The target was the ribosomal-processing cysteine protease Prp from Selenomonas, or possibly one domain of it: MVRYRFTERRGRAYMRITGHASEDGAPAGQNIVCAAISAVADMVYAGCTHFDKSAEVKEAAGDMFVSCRLMAETRGIMQAARLELSRIEEKYPYCFEGGLRNEGQDDQAL

The starting design was a 75-residue minibinder: DEEESASVAALLIRALRAIIDALLDSKEGGEEEDSEKSKEEALSSLEQLIEEAKDNPDAEALLKQIKNIFLRIVQ

Predicted starting complex, target first:
Amino acid sequence: MVRYRFTERRGRAYMRITGHASEDGAPAGQNIVCAAISAVADMVYAGCTHFDKSAEVKEAAGDMFVSCRLMAETRGIMQAARLELSRIEEKYPYCFEGGLRNEGQDDQAL
Amino acid sequence: DEEESASVAALLIRALRAIIDALLDSKEGGEEEDSEKSKEEALSSLEQLIEEAKDNPDAEALLKQIKNIFLRIVQ
């Protein structure tokens, strides 16, 4: 299952996506969710590193992370990514672990 | 400067939406023909975005990178 979180703290923006859309032998529909999540993550990587050359990117099996300066462009990219992840979750809610509240800066503990 | 940066970000956001639309649409009640049409529509949108960015080499290169990401995903 997948969890995603977006936060903004002290002038930086963060995205973290953890878990897997499926365990072993998943149906083809769960492969689509993995592909869509990977596309979102890769585009956030490309966009945020374009606007902030010091952006931090970590990519591992089941753990995708971006940290960058908070600016109009990186905020817009992150907000779009969150919306797209929420659209994926709406169609495939059984692939996600309860990213119920990905709002605000202070109501999330990581 | 700031307007150009916002335009680049807007192009990226449009590219993201086009890719996700294609990926989510490719199996929703569709057959192989519908899946291929969704992929073709996304590629056409990405090519249009690249053309819109032709006067901005950094944006054009970035959008081409994104098109390549999409092509690897759908192969």

The site was mostly helical, with nonpolar target residues such as Val40, Met43, Phe51 and Ile88 alongside the charged Asp42, Glu84 and Arg87. The binder met it with its first and third helices. Every structure and binding outcome here was computed, not measured. Each candidate was made from, and compared with, the reference, meaning the best design so far.

The first candidate had histidine in place of both Leu16, which packed against target Val40, Met43, Ala80 and Glu84, and Arg17, which formed a salt bridge with Glu84. Predicted binding was diminished. No reliable pose emerged, perhaps because a polar ring suited the largely nonpolar pocket around position 16 poorly.

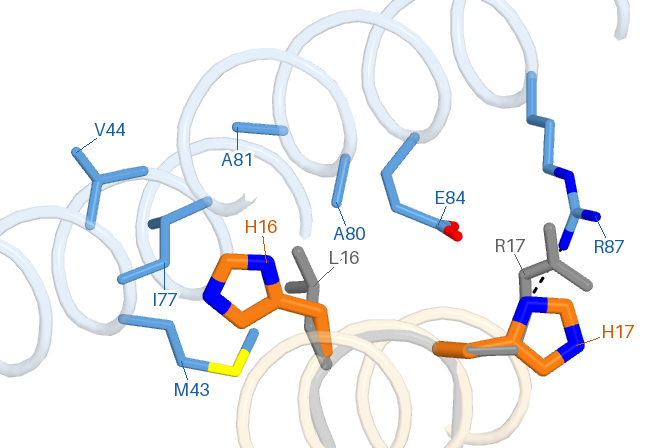
Histidines at 16 and 17 near target Met43, Ala80, Glu84 and Arg87, with old side chains gray, new ones orange and target residues blue. Dashes in these pictures mark polar contacts in a single prediction; the text goes by what most predictions agree on, which may be fewer bonds.

The next put valine in place of Leu16 and alanine in place of Leu23, which rested on target Ala36. The pair was predicted to destabilize binding. The binder could not be placed with confidence; both shorter side chains may have left gaps.

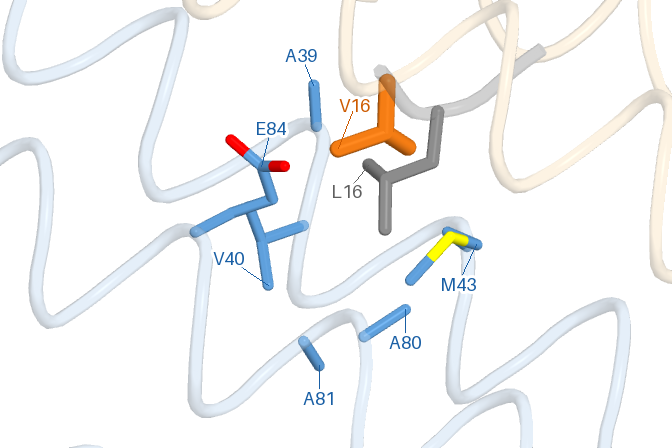
Valine in place of Leu16, near target Val40, Met43 and Ala80.

Leucine in place of Ile13, which lay against target Ala80, came with arginine in place of Glu28, which grazed target Lys91. Together they were a setback for predicted binding. The pose was uncertain, and either altered packing or repulsion from Lys91 could have contributed.

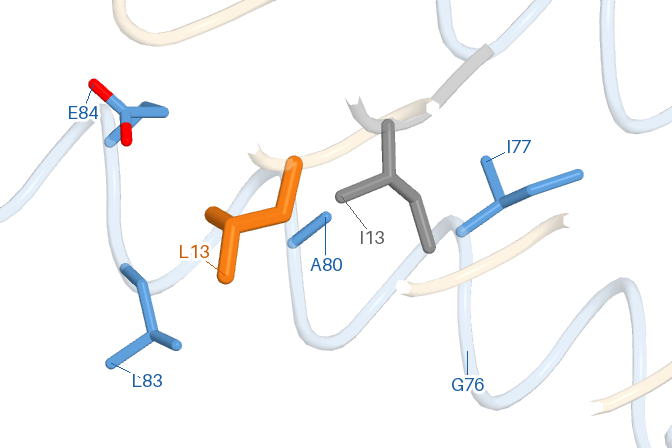
Leucine in place of Ile13, near target Ile77 and Ala80.

Aspartate was tried in place of Ile19, which only brushed target Ala39 and Met43. It rendered the modelled binder less sticky. No dependable pose remained, suggesting that even a light nonpolar contact was a costly place for a charge.

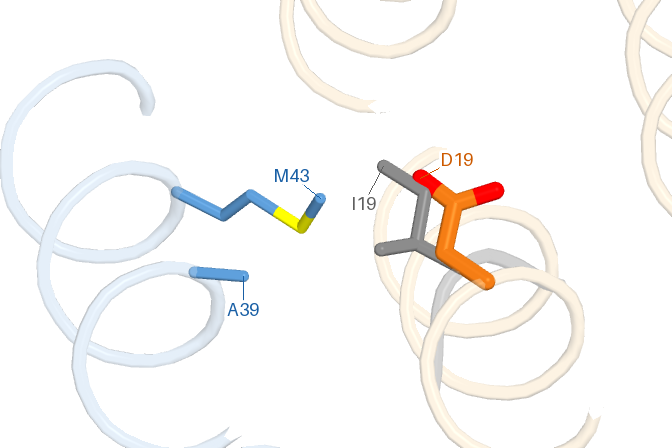
Aspartate in place of Ile19, near target Ala39 and Met43.

Another candidate had valine in place of Ala9, which packed against target Phe51 and Glu73. It was predicted to bind more readily and became the reference. Val9 kept both partners, probably filling the space better, and binder Arg17 gained packing against Glu84.

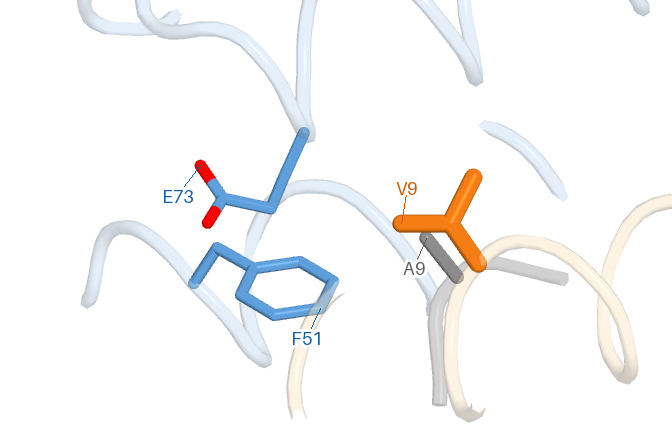
Valine in place of Ala9, with target Phe51 and Glu73.

Phenylalanine was then put in place of Asp21, the salt-bridge partner of target Arg87. Against the reference, this was predicted to be a far weaker binder. Phe21 found no lasting contact, and binder Ile19 lost its packing on Met43. The missing charge pair was the likely cause.

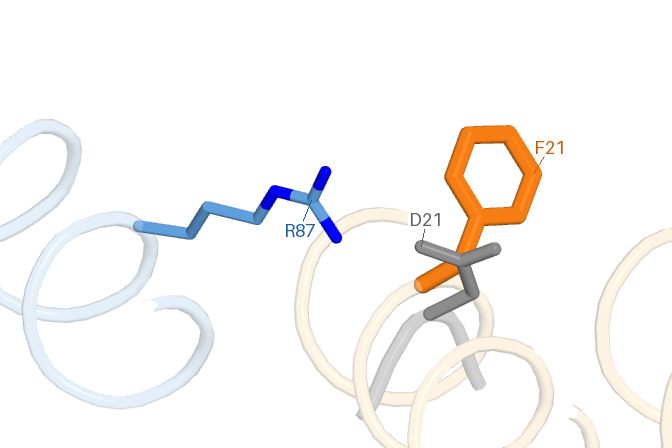
Phenylalanine in place of Asp21, near target Arg87.

The next candidate combined isoleucine in place of Leu12, serine in place of Asp21 and asparagine in place of Leu62. The old residues had touched target Ile77, Arg87, and Ala46 with His50, respectively. Predicted binding was greatly diminished, with no trustworthy pose. The salt bridge was again removed, but either leucine substitution could have shared the blame.

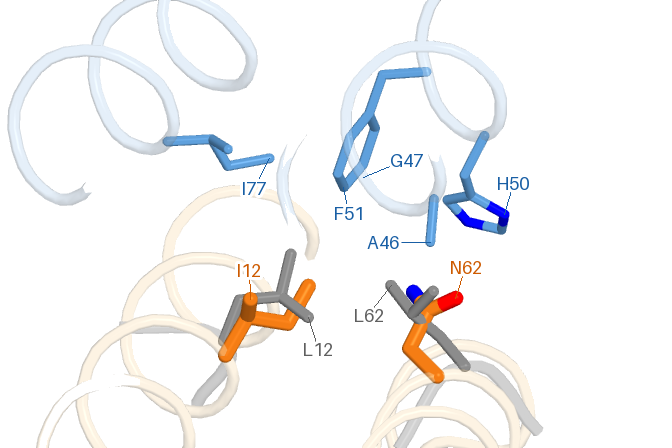
Asparagine at 62 and isoleucine at 12, near target Ala46, His50 and Ile77.

Alanine in place of Val8, isoleucine in place of Arg17 and phenylalanine in place of Leu23 altered the residues meeting target Phe51, Glu84 with Arg87, and Ala36, respectively. The computed effect was strongly destabilizing. No clear pose was found; losing the polar partner of Glu84 and crowding Ala36 were both plausible causes.

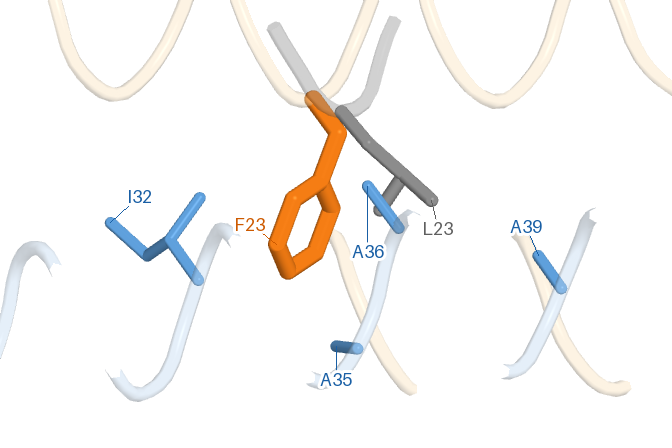
Phenylalanine in place of Leu23, near target Ile32 and Ala36.

Alanine in place of Leu16, in its pocket, accompanied tyrosine in place of Ile19, which packed on target Met43. This was a large setback for predicted binding, and the pose was unresolved. Every candidate lacking Leu16 had fared worse, although none changed it alone.

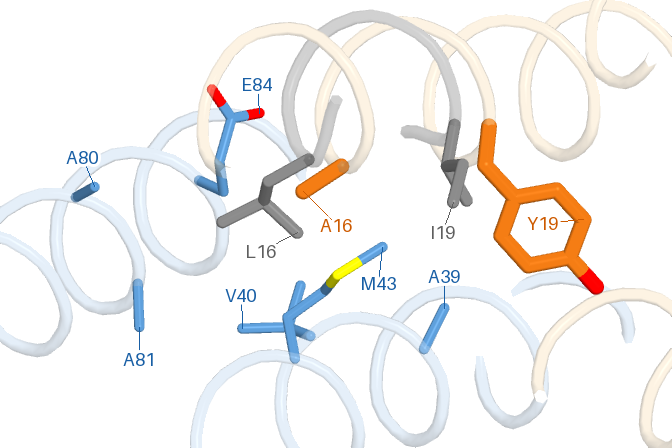
Alanine at 16 and tyrosine at 19, near target Val40, Met43 and Ala80.

Another candidate had alanine in place of Val8, valine in place of Ile19 and isoleucine in place of Leu24. These had touched target Phe51, Met43, and the group of Ile88, Lys91 and Tyr92, respectively. The modelled binder was about as sticky as before, and the reference stood. Ala8 only skimmed Phe51, but Val19 held Met43, and Ile24 packed on Arg87, Ile88 and Tyr92 while keeping a backbone hydrogen bond to Lys91. Ala8 therefore seemed an unlikely cause of the earlier large loss.

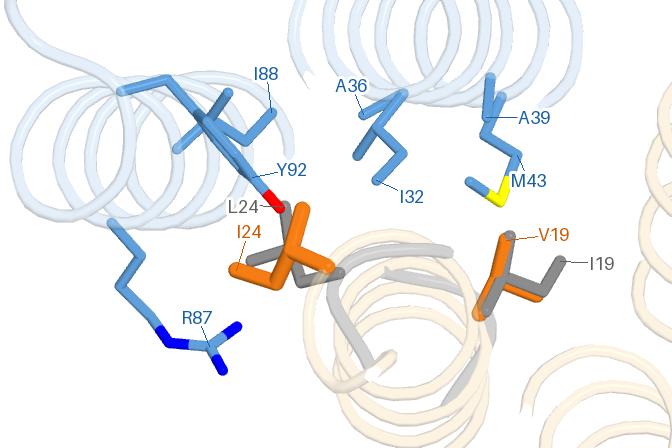
Isoleucine at 24 and valine at 19, near target Met43, Ile88 and Tyr92.

Next came valine in place of Ile20, alanine in place of Ile66 and lysine in place of Ile73. Ile20 had touched target Ala36, Val40, Glu84 and Ile88, while Ile66 met Met43 and Ile73 met Ala39. The candidate was expected to bind more readily, and all three substitutions entered the reference. Val20 retained only Ile88, and Ala66 still reached Met43. Lys73 kept Ala39 and added a hydrogen bond to target Ser38 and a salt bridge to Asp42. These polar contacts offered a likely explanation, though no substitution was tested separately.

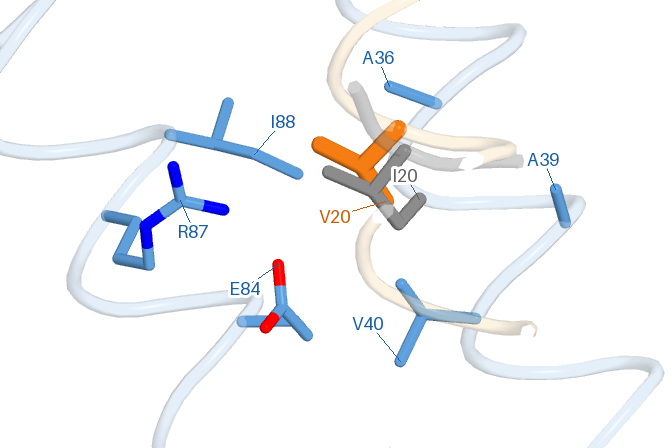
Valine in place of Ile20, near target Val40, Glu84 and Ile88.

Serine in place of Gln65, which grazed target Met43 and Ala46, was paired with isoleucine in place of Ala66, beside Met43. The result was predicted to be a much weaker binder. Ser65 made no persistent contact, Ile66 packed on Met43 and Ala46, and binder Ser5 lost a hydrogen bond to target Glu73. Since earlier references had carried Ile66, bulk alone did not readily explain the loss.

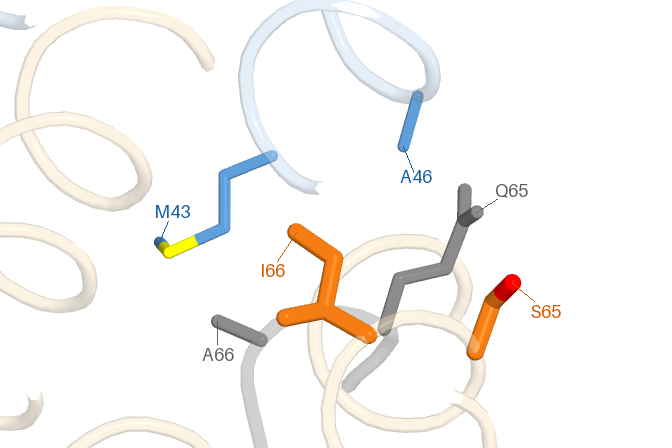
Isoleucine at 66 and serine at 65, near target Met43 and Ala46.

Histidine in place of Arg17, the partner of target Glu84, was tried with aspartate in place of Ala66, on Met43. Predicted binding was roughly preserved, and neither was retained. His17 hydrogen-bonded to Glu84, Asp66 still touched Met43, and binder Glu28 gained a salt bridge to Lys91. This tolerance pointed toward His16 as the first candidate's problem, although the background differed.

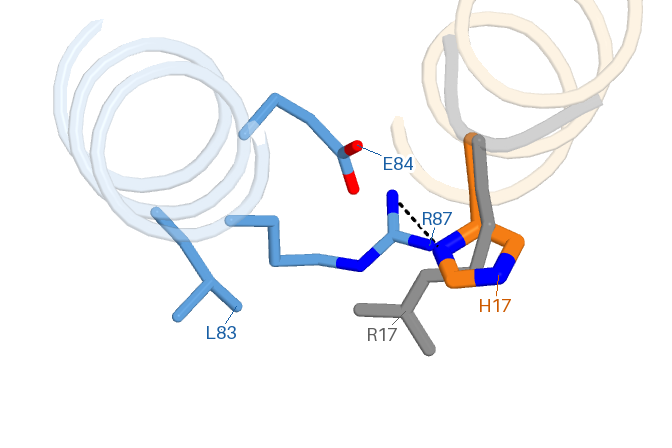
Histidine in place of Arg17, near target Glu84 and Arg87.

Lysine was put in place of Ile69, which packed against target Ala39, Asp42 and Met43. The computed verdict was destabilizing. Lys69 formed a salt bridge with Asp42 but gave up the other two residues, and the pose shifted. The charge pair apparently did not repay the lost packing.

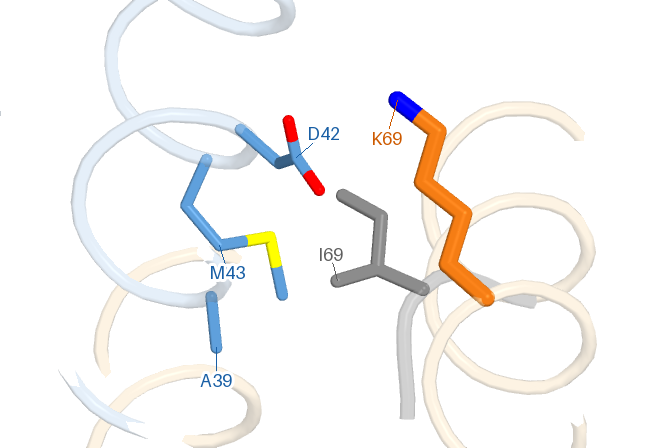
Lysine in place of Ile69, with target Ala39, Asp42 and Met43.

Isoleucine in place of Ser26 and lysine in place of Ser35 changed two residues without stable target contacts. The pair improved predicted binding and was carried forward. Ile26 only grazed target Ile32, and Lys35, in the binder's second helix, made no regular contact. Other contacts were both gained and lost, leaving the improvement without a clear explanation.

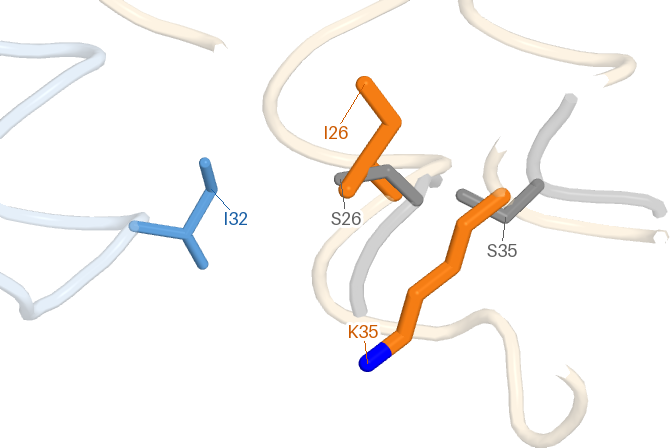
Isoleucine at 26 and lysine at 35, shown with target Ile32.

Lysine was tried in place of Leu23, which now packed on target Ile32 and Ala36. It made the modelled binder far less sticky. Lys23 kept only Ala36, while binder Lys27 lost its salt bridge to target Glu23 and binder Glu28 its hydrogen bond to Tyr92. A charge on this nonpolar patch probably unsettled that end of the helix.

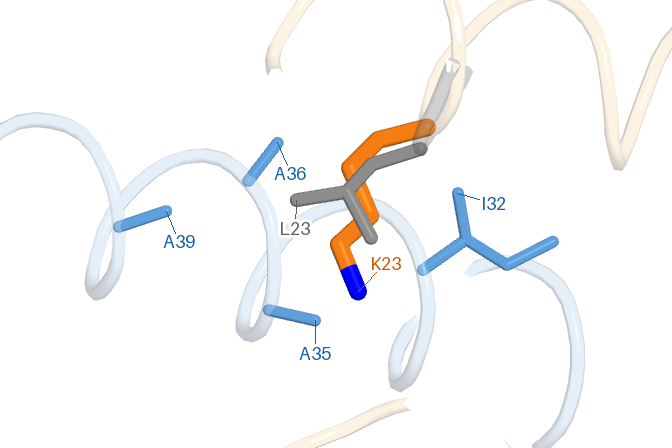
Lysine in place of Leu23, near target Ile32 and Ala36.

Valine in place of Ile19, on target Met43, was then tested alone. The candidate was predicted to bind about as before, so the reference stayed. Val19 kept Met43, suggesting that a smaller nonpolar side chain sufficed, although binder Lys27 lost its bridge to target Glu23.

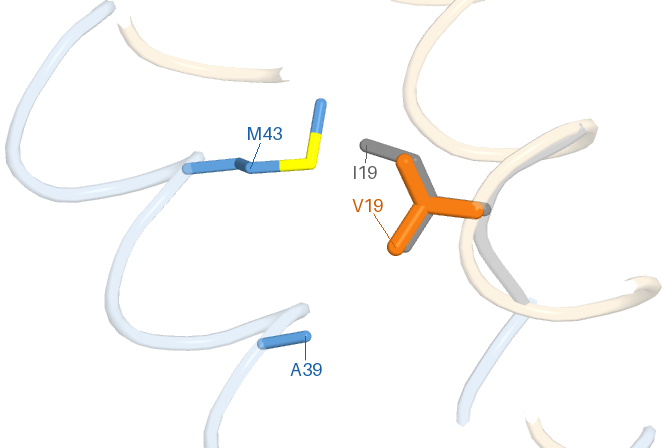
Valine in place of Ile19, near target Ala39 and Met43.

The best design thus carried Val9, Val20, Ile26, Lys35, Ala66 and Lys73. It had a confidently modelled interface and was predicted to bind far better than the start.

Its sequence was: DEEESASVVALLIRALRAIVDALLDIKEGGEEEDKEKSKEEALSSLEQLIEEAKDNPDAEALLKQAKNIFLRKVQ

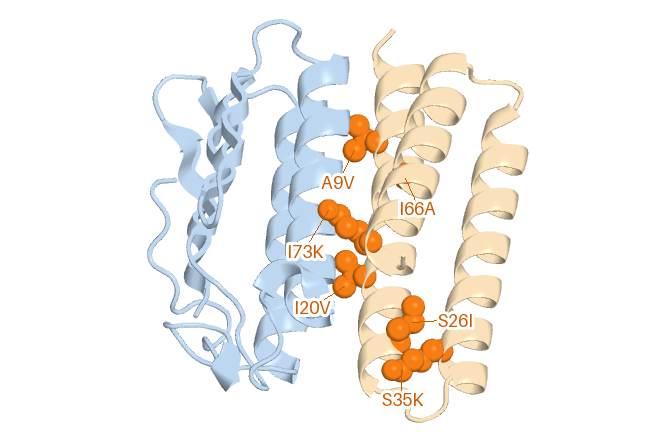
The final complex, with the target pale blue, the binder pale orange and side chains that differ from the start as orange spheres.

The predictions favored a nonpolar face on the binder's first helix: valine at 9 against target Phe51, leucine at 16 among Val40, Met43 and Ala80, isoleucine or valine at 19 on Met43, and leucine at 23 on Ile32 and Ala36. On the third helix, they favored keeping isoleucine at 69 over Ala39 and Met43.

The favored polar partners were aspartate at binder position 21 for target Arg87, arginine or histidine at 17 for Glu84 and, on evidence from a combined substitution, lysine at 73 for Ser38 and Asp42. The predictions argued against replacing Leu16, removing the acid at 21, or putting aspartate at 19 or lysine at 23 or 69, where a charge displaced nonpolar packing.